# Side-chain substitutions in a minibinder against a Bacillaceae DinB-like protein

Target sequence: MNKEEMKRHYIEFIFWAEQMGSVQEEEWRSPIEEGKWSVAAVVTHLLFWDKFSLKERLPYFKEGASLPAYPDFQEVNDAARAHAVKHEKNDMIEELIRVRRQYLDMLDSLTQADLDIRFAIGNNSMTVRDYFMDFIKHDRHHQTQIDKILRR

Starting binder sequence: MKISYFDISEILRQVARGAKHLAGAPISKEEFSALFARLEKAKDTDELVEIARAFIQDFASKQGKSLKKSALQDFEAKLQKIKEKIDRARQ

A model of the two together, with the target as the first chain:
């Protein structure tokens, strides 16, 4: 995936999130599948990891960098779910879009060669390209879950 | 003047709202791709507004809607406000 394909994903995601504003409160609070997270919780989960990335990863892409291991996934995810219960749909969507627009700015600042910068998270070596592709796959997975329940 | 994806995202958000409000339908991934390709090639913010306005008019027609002049004018006014915001940020 090249830089332009990545930027296209993020602008499509922003558009998708904006269209989610038409979701009814009942659907927003409905689980994506029985016994699973609500739509609200999934959106807030995406938001919390996006904020983590913006703060703790994106500024530090440098050849040979050794970045700390991820925090406890359960703790972050539990905090996101608690946040989702307390906050309104439109505020959550607005915040998610605000954060994702910063990803557009970040991608604009990178060259194609910068995508091949190699770094480590904990013991795992990867490129900047790999990092974005993993998060894009994660986005698409959750978008599919949400679109299925919303019949979009 | 170079139009950023940040600027295009502002226009696209308003187009999404216009599609719901004026045509009662979401924009498909295929329709989004066509719209986005045109916005990427816009020379200036006037062209962004014209592309978005033309898209909504065509989209509503394809959904079987006949837009009142006042409804289209209201949508155009919202696009003009976004254009003014973008233009001010670049000065």
């Amino acid at each position: 995936m090249n830089k332009e394909e990545m930027k296209r994903h993020y602008i499509e995601f922003i558009f998708w999130a904006e269209q989610m504003g038409s979701v009814q409160e009942e659907e927003w609070r409905s689980p994506i599948e029985e016994g699973k997270w609500s739509v609200a919780a999934v959106v807030t989960h995406l938001l919390f990891w996006d904020k983590f990335s913006l703060k703790e990863r994106l500024p530090y892409f440098k050849e040979g960098a050794s970045l700390p291991a991820y925090p406890d996934f359960q703790e972050v995810n539990d905090a996101a779910r608690a946040h989702a219960v307390k906050h309104e749909k439109n505020d959550m969507i607005e915040e998610l879009i605000r954060v994702r627009r910063q990803y557009l700015d970040m991608l604009d600042s990178l060259t194609q060669a910068d995508l091949d910068i190699r770094f480590a998270i904990g013991n795992n070596s990867m490129t900047v390209r790999d990092y974005f592709m993993d998060f894009i796959k994660h986005d698409r997975h959750h978008q599919t879950q949400i679109d299925k329940i919303l019949r979009r | 003047m170079k139009i950023s994806y940040f600027d295009i995202s502002e226009i696209l958000r308003q187009v999404a709202r216009g599609a719901k409000h004026l045509a009662g339908a979401p924009i498909s991934k295929e329709e989004f791709s066509a719209l986005f390709a045109r916005l990427e090639k816009a020379k200036d913010t006037d062209e962004l507004v014209e592309i978005a306005r033309a898209f909504i008019q065509d989209f509503a027609s394809k959904q079987g809607k006949s837009l009142k002049k006042s409804a289209l004018q209201d949508f155009e006014a919202k696009l003009q406000k976004i254009k003014e915001k973008i233009d001010r940020a670049r000065q």

The site lay on helices of the target, a DinB-like domain-containing protein. Its Ile11, Ile14, Phe15 and Leu104 offered hydrophobic surface among charged residues such as Arg8, Glu12, Glu18 and Arg101. The 91-residue binder met it with helix 1, helix 2 and the loop between them.

All structures and outcomes here were predicted by a model, and none was checked by experiment. Each round modified the incumbent, the best design up to that point, and was compared with it.

## Round 1: Ser9→Leu

Ser9→Leu, in helix 1, gave a better predicted binder and became the incumbent. Serine had touched target Ile14 and hydrogen-bonded to Arg101. Leucine gave up that bond but lay against target Ile11, Ile14 and Arg101, suggesting that covering the isoleucines was worth more than the polar contact.

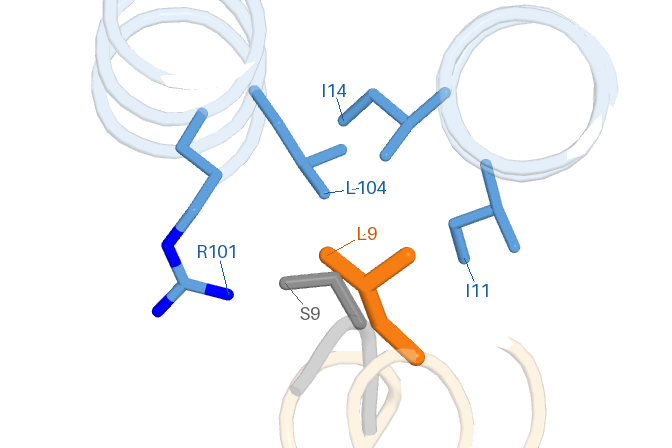
Ser9→Leu near target Ile11, Ile14, Arg101 and Leu104, with the old side chain gray, the new one orange and target residues blue. The close-ups each come from a single predicted structure, whose polar contacts are dashed; some don't hold up in repeat predictions, and the text doesn't count them.

## Round 2: Phe6→Trp + Phe36→Asp

This pair was predicted to diminish binding severely, and the model could no longer place the binder reliably. Phe6 had rested on target Leu104, Asp105 and Asp108, and Phe36, in helix 2, on target Arg8 and Ile11. Extra bulk at position 6 or a charge beside Ile11 could have been responsible.

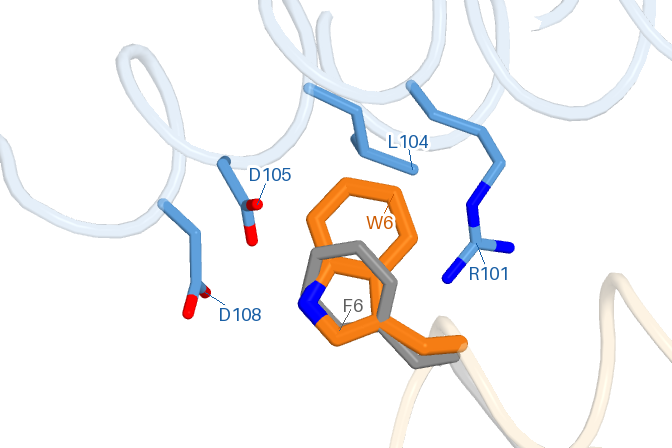
Phe6→Trp, laid onto the earlier design's pose, with target Arg101, Leu104, Asp105 and Asp108.

## Round 3: Ala16→Gly

Ala16→Gly made a far poorer predicted binder. Alanine had sat against target Phe15 and Glu18, whereas glycine only grazed Phe15, and binder Leu12, Arg13 and Arg17 also lost packing. The methyl group probably both filled a small space and steadied helix 1.

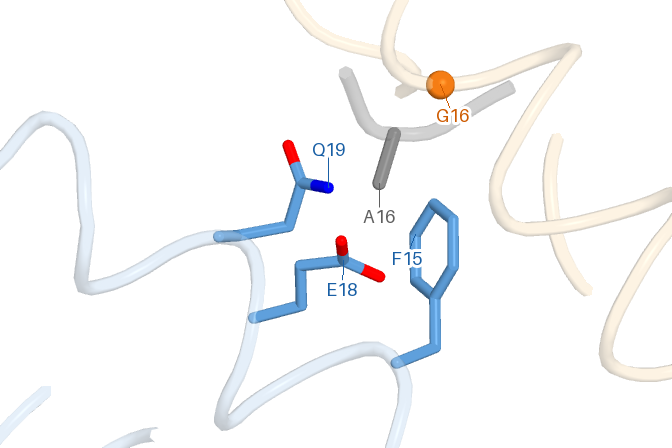
Ala16→Gly with target Phe15, Glu18 and Gln19.

## Round 4: Ile27→Tyr + Phe36→Tyr

Together these were expected to reduce affinity sharply, leaving no dependable binding geometry. Loop residue Ile27 had covered target Phe15, while Phe36 had met target Arg8 and Ile11. Either larger, more polar replacement might have fitted badly.

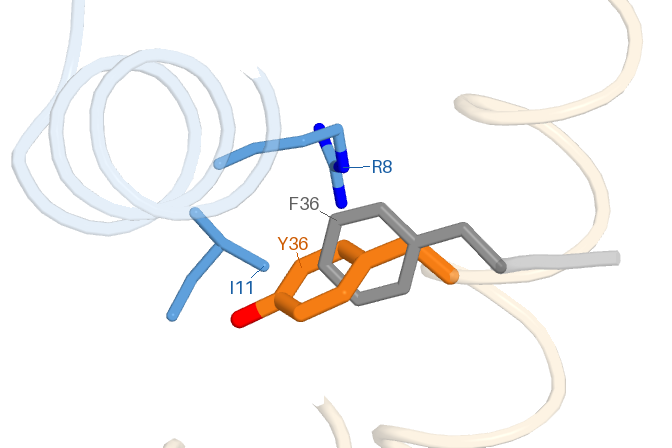
Phe36→Tyr with target Arg8 and Ile11.

## Round 5: Ala16→Glu

Predicted binding fell steeply with Ala16→Glu, and no trustworthy complex emerged. Glutamate would have crowded target Phe15 and brought negative charge close to target Glu18. Taken with the glycine result, this suggested a space suited to something small and nonpolar.

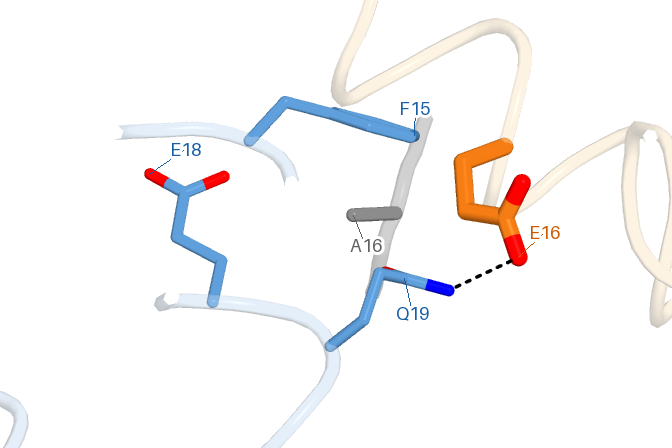
Ala16→Glu with target Phe15, Glu18 and Gln19.

## Round 6: Arg13→Gln + Phe32→Leu

The result was a much poorer predicted binder. Gln13 still touched target Ile14 and hydrogen-bonded to Glu18 and Arg101, but arginine's salt bridge to Glu18 was gone. Leu32, in helix 2, retained contact with target Glu12 and Phe15 without an aromatic ring. Either loss could have outweighed removing the like charge near target Arg101.

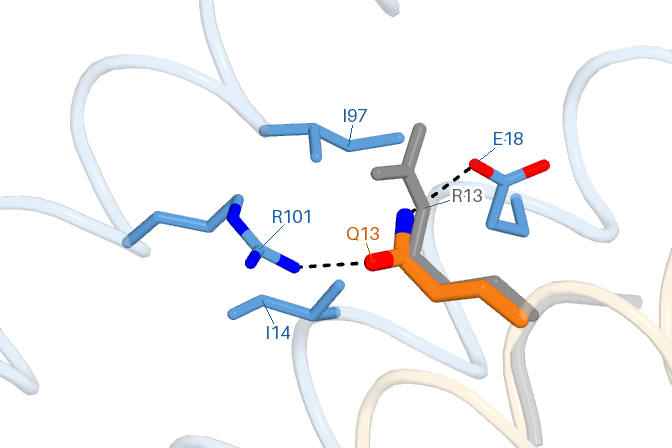
Arg13→Gln with target Ile14, Glu18, Ile97 and Arg101.

## Round 7: Lys20→Phe + Ile27→Ala

These substitutions were predicted to diminish binding greatly. Phe20 stayed against target Ser22 but lacked lysine's hydrogen bond to the Gly21 backbone. Ala27 kept the backbone bond to target Gln19 and still touched Phe15, though presumably covering less of it. Their effects could not be separated.

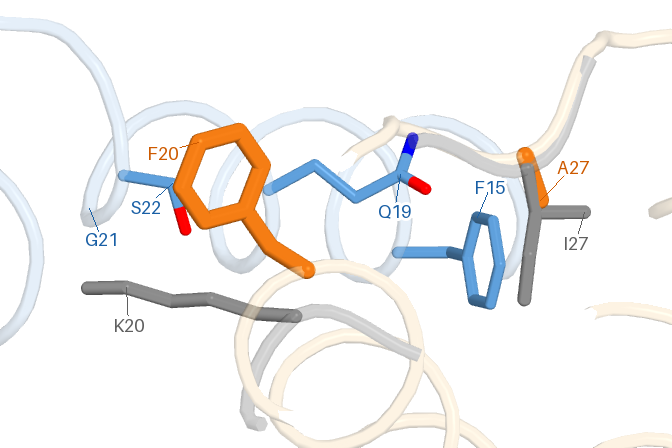
Ile27→Ala and Lys20→Phe with target Phe15, Gln19, Gly21 and Ser22.

## Round 8: Phe6→Leu + Lys29→Leu

A large drop in expected affinity followed this pair. Leu6 merely brushed target Arg101 and Leu104, where phenylalanine had spanned Leu104, Asp105 and Asp108. Position 29, in helix 2, lost only a faint contact with target Glu12, making the missing ring the likelier, though unproven, cause.

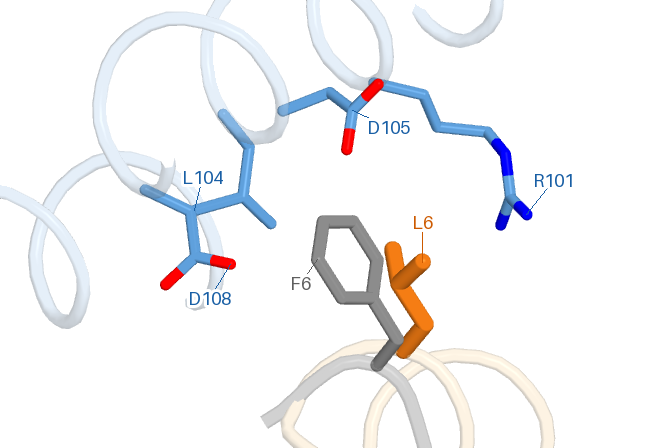
Phe6→Leu with target Arg101, Leu104, Asp105 and Asp108.

## Round 9: Phe32→Ile

On its own, Phe32→Ile produced a far poorer predicted binder. Isoleucine held target Phe15 but lost Glu12. The binder shifted, separating its Phe6 from target Asp105 and Asp108 and breaking its Glu10 salt bridge to target Arg101. The flat ring apparently helped seat the whole interface.

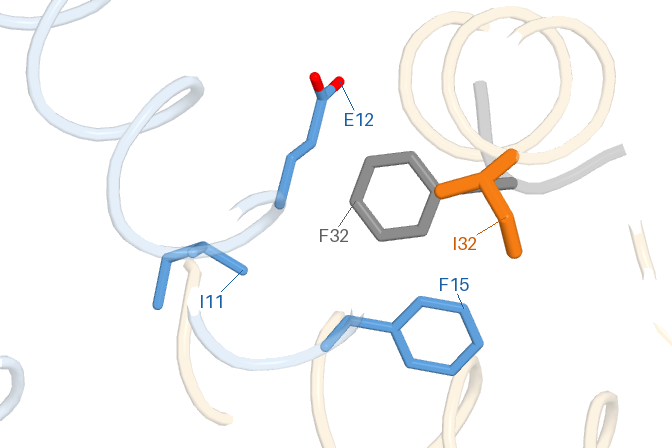
Phe32→Ile with target Ile11, Glu12 and Phe15.

## Round 10: Phe6→Tyr

Phe6→Tyr left predicted binding essentially unchanged, so the incumbent stayed. Tyrosine remained against target Leu104 and added hydrogen bonds to the Leu104 and Asp105 backbone and the Asp105 and Asp108 side chains. These may only have repaid the cost of displacing water from polar groups.

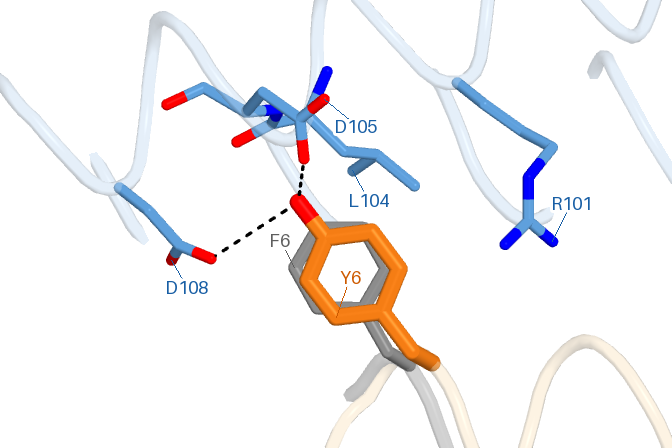
Phe6→Tyr with target Arg101, Leu104, Asp105 and Asp108.

## Round 11: Leu9→Lys + Leu12→Phe

This combination was expected to reduce affinity markedly. Lys9 touched target Ile11 and Phe15, leaving Ile14 and Arg101, while Phe12 added target Glu12 to leucine's contact with Phe15. The binder moved, and its Phe6 lost its usual partners. Added charge or bulk at the hydrophobic centre may have displaced helix 1.

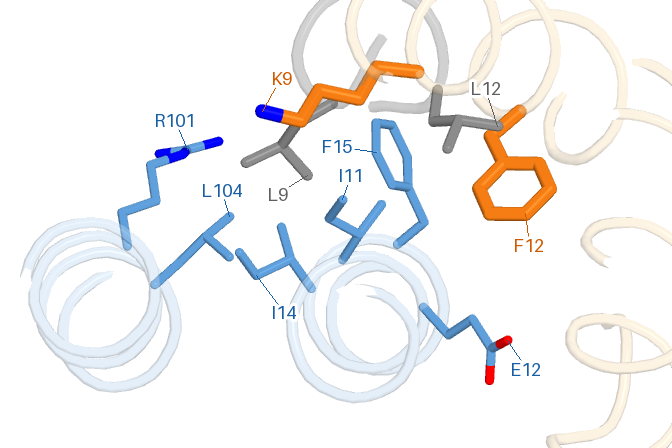
Leu9→Lys and Leu12→Phe with target Ile11, Glu12, Ile14, Phe15, Arg101 and Leu104.

## Round 12: Leu9→Ile + Phe32→Arg

Here too the variant was a much poorer predicted binder. It docked differently, with Ile9 on target Phe73 and Arg32 against Phe73 and Gln74, salt-bridged to Asp72. Both positions had left the surface around target Ile11 and Phe15, perhaps because arginine substituted poorly for a hydrophobic ring.

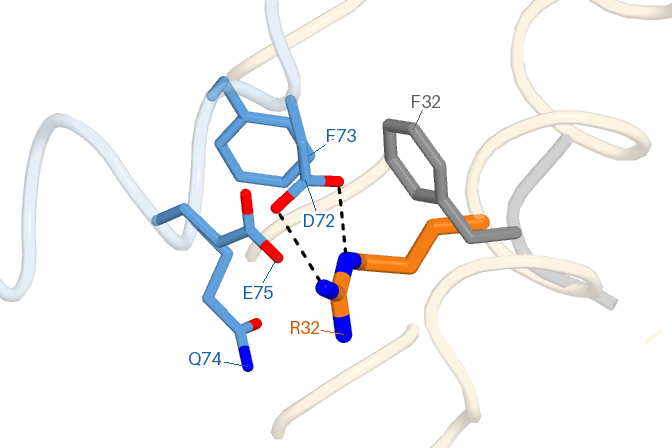
Phe32→Arg, with the old binder laid onto the new pose, beside target Asp72, Phe73, Gln74 and Glu75.

## Round 13: Tyr5→Leu + Ser33→Asp

This pair was predicted to boost binding, and both substitutions entered the incumbent. Leu5, in helix 1, preserved packing against target Lys7 and Ile11 but lost tyrosine's hydrogen bond to Glu4. Ser33, in helix 2, had made no lasting contact. Asp33 formed a salt bridge with target Arg8 despite the nearby Glu12, while binder Glu40 lost its own bridge to Arg8. The new pairing may have been better placed, but neither substitution was tested alone.

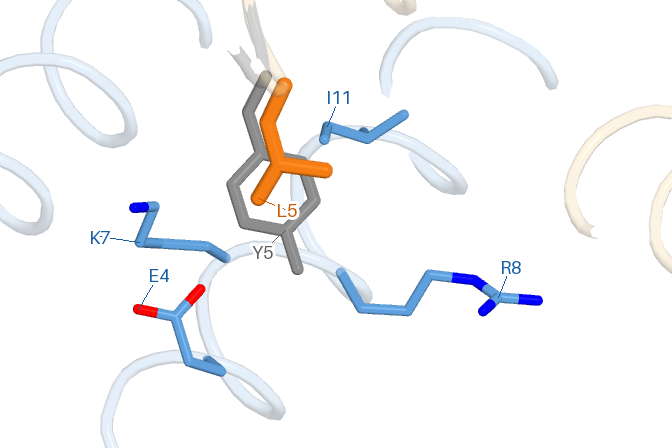
Tyr5→Leu with target Glu4, Lys7, Arg8 and Ile11.

## Round 14: Ala16→Gly + Ala19→Val

Expected affinity dropped heavily with these helix 1 substitutions. Val19 gained contact with target Gln19, but Gly16 only skimmed target Phe15, Glu18 and Gln19. Glycine had already been costly alone, and valine evidently did not compensate.

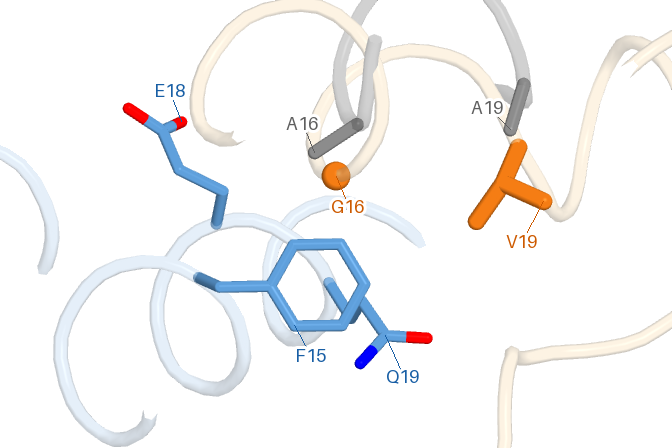
Ala16→Gly and Ala19→Val with target Phe15, Glu18 and Gln19.

## Round 15: Leu9→Val + Phe32→Tyr

The variant was about as good a predicted binder as the incumbent and was not carried forward. Val9 maintained contact with target Ile11 and Ile14, and Tyr32 with target Glu12 and Phe15. Keeping one position aliphatic and the other aromatic seemed sufficient.

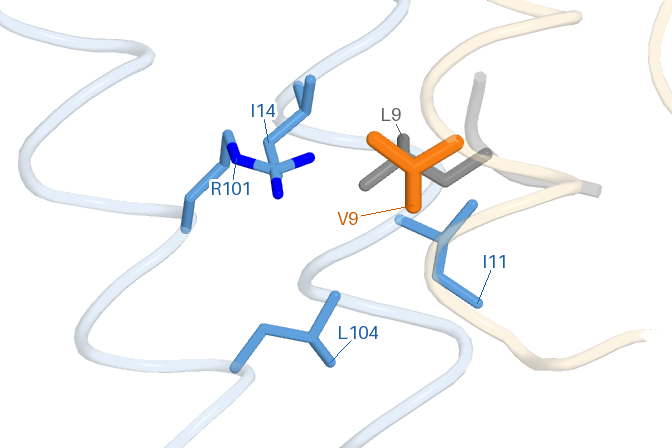
Leu9→Val with target Ile11, Ile14, Arg101 and Leu104.

## Round 16: Phe32→Leu + Glu40→Asp

These helix 2 substitutions were predicted to diminish binding substantially. Leu32 still reached target Glu12 and Phe15, and position 40 had no persistent target contact before or after. The contacts explained little, although the outcome matched every other removal of the ring at position 32.

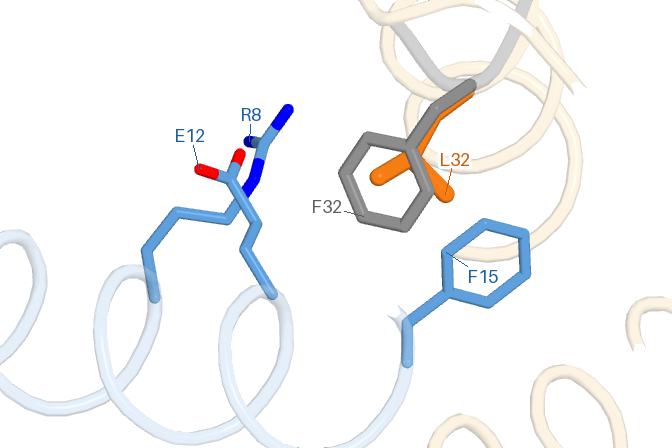
Phe32→Leu with target Arg8, Glu12 and Phe15.

## Round 17: Gly18→Asn + Ser28→Pro

This pair was expected to enhance affinity and was kept. Asn18, in helix 1, stayed clear of the target, and loop residue Pro28 only grazed target Arg151. Elsewhere, binder Val15 gained target Phe15 and binder Pro26 gained target Leu150 and Arg151, while binder Lys20 lost target Gly21. The benefit may have been indirect, since replacing glycine and introducing proline both restrict backbone motion.

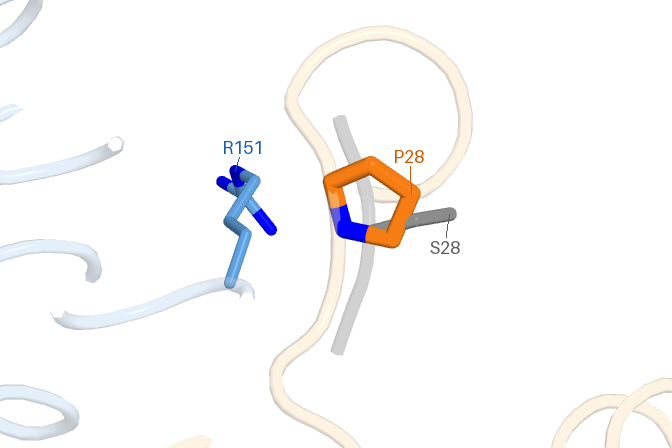
Ser28→Pro with target Arg151.

## The final design

The best design came from round 17 and carried Tyr5→Leu + Ser9→Leu + Gly18→Asn + Ser28→Pro + Ser33→Asp. It was a far better predicted binder than the start, with a confidently modelled interface.

Final binder sequence: MKISLFDILEILRQVARNAKHLAGAPIPKEEFDALFARLEKAKDTDELVEIARAFIQDFASKQGKSLKKSALQDFEAKLQKIKEKIDRARQ

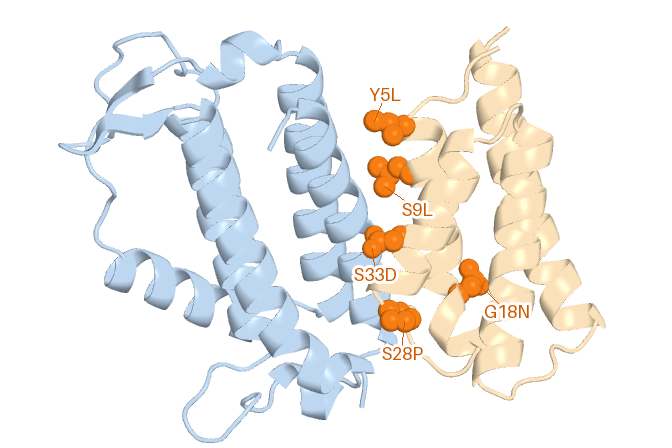
The final complex, with the target pale blue, the binder pale orange and side chains differing from the start as orange spheres.

## What this target wants from a binder

The predictions favored hydrophobic cover over target Ile11, Ile14 and Phe15. On the binder, that meant leucine at position 9, with valine tolerated in one pairing, alanine at 16, and phenylalanine or tyrosine at 32. Either of those rings also suited position 6, against target Leu104. Binder Leu5, Leu12, Ile27 and Phe36 completed the surface, though none was varied alone.

Around it, the favored design matched charges: binder Glu10 with target Arg101, binder Arg13 and Arg17 with target Glu18, and binder Asp33 with target Arg8. Asn18 and Pro28 appeared worth keeping together.

The predictions argued against glycine or glutamate at binder position 16 and against losing the ring at 32. Paired substitutions also cast doubt on leucine or tryptophan at 6, lysine or isoleucine at 9, and replacing Arg13, Ile27 or Phe36. Extra hydrogen bonds alone did not ensure a predicted gain.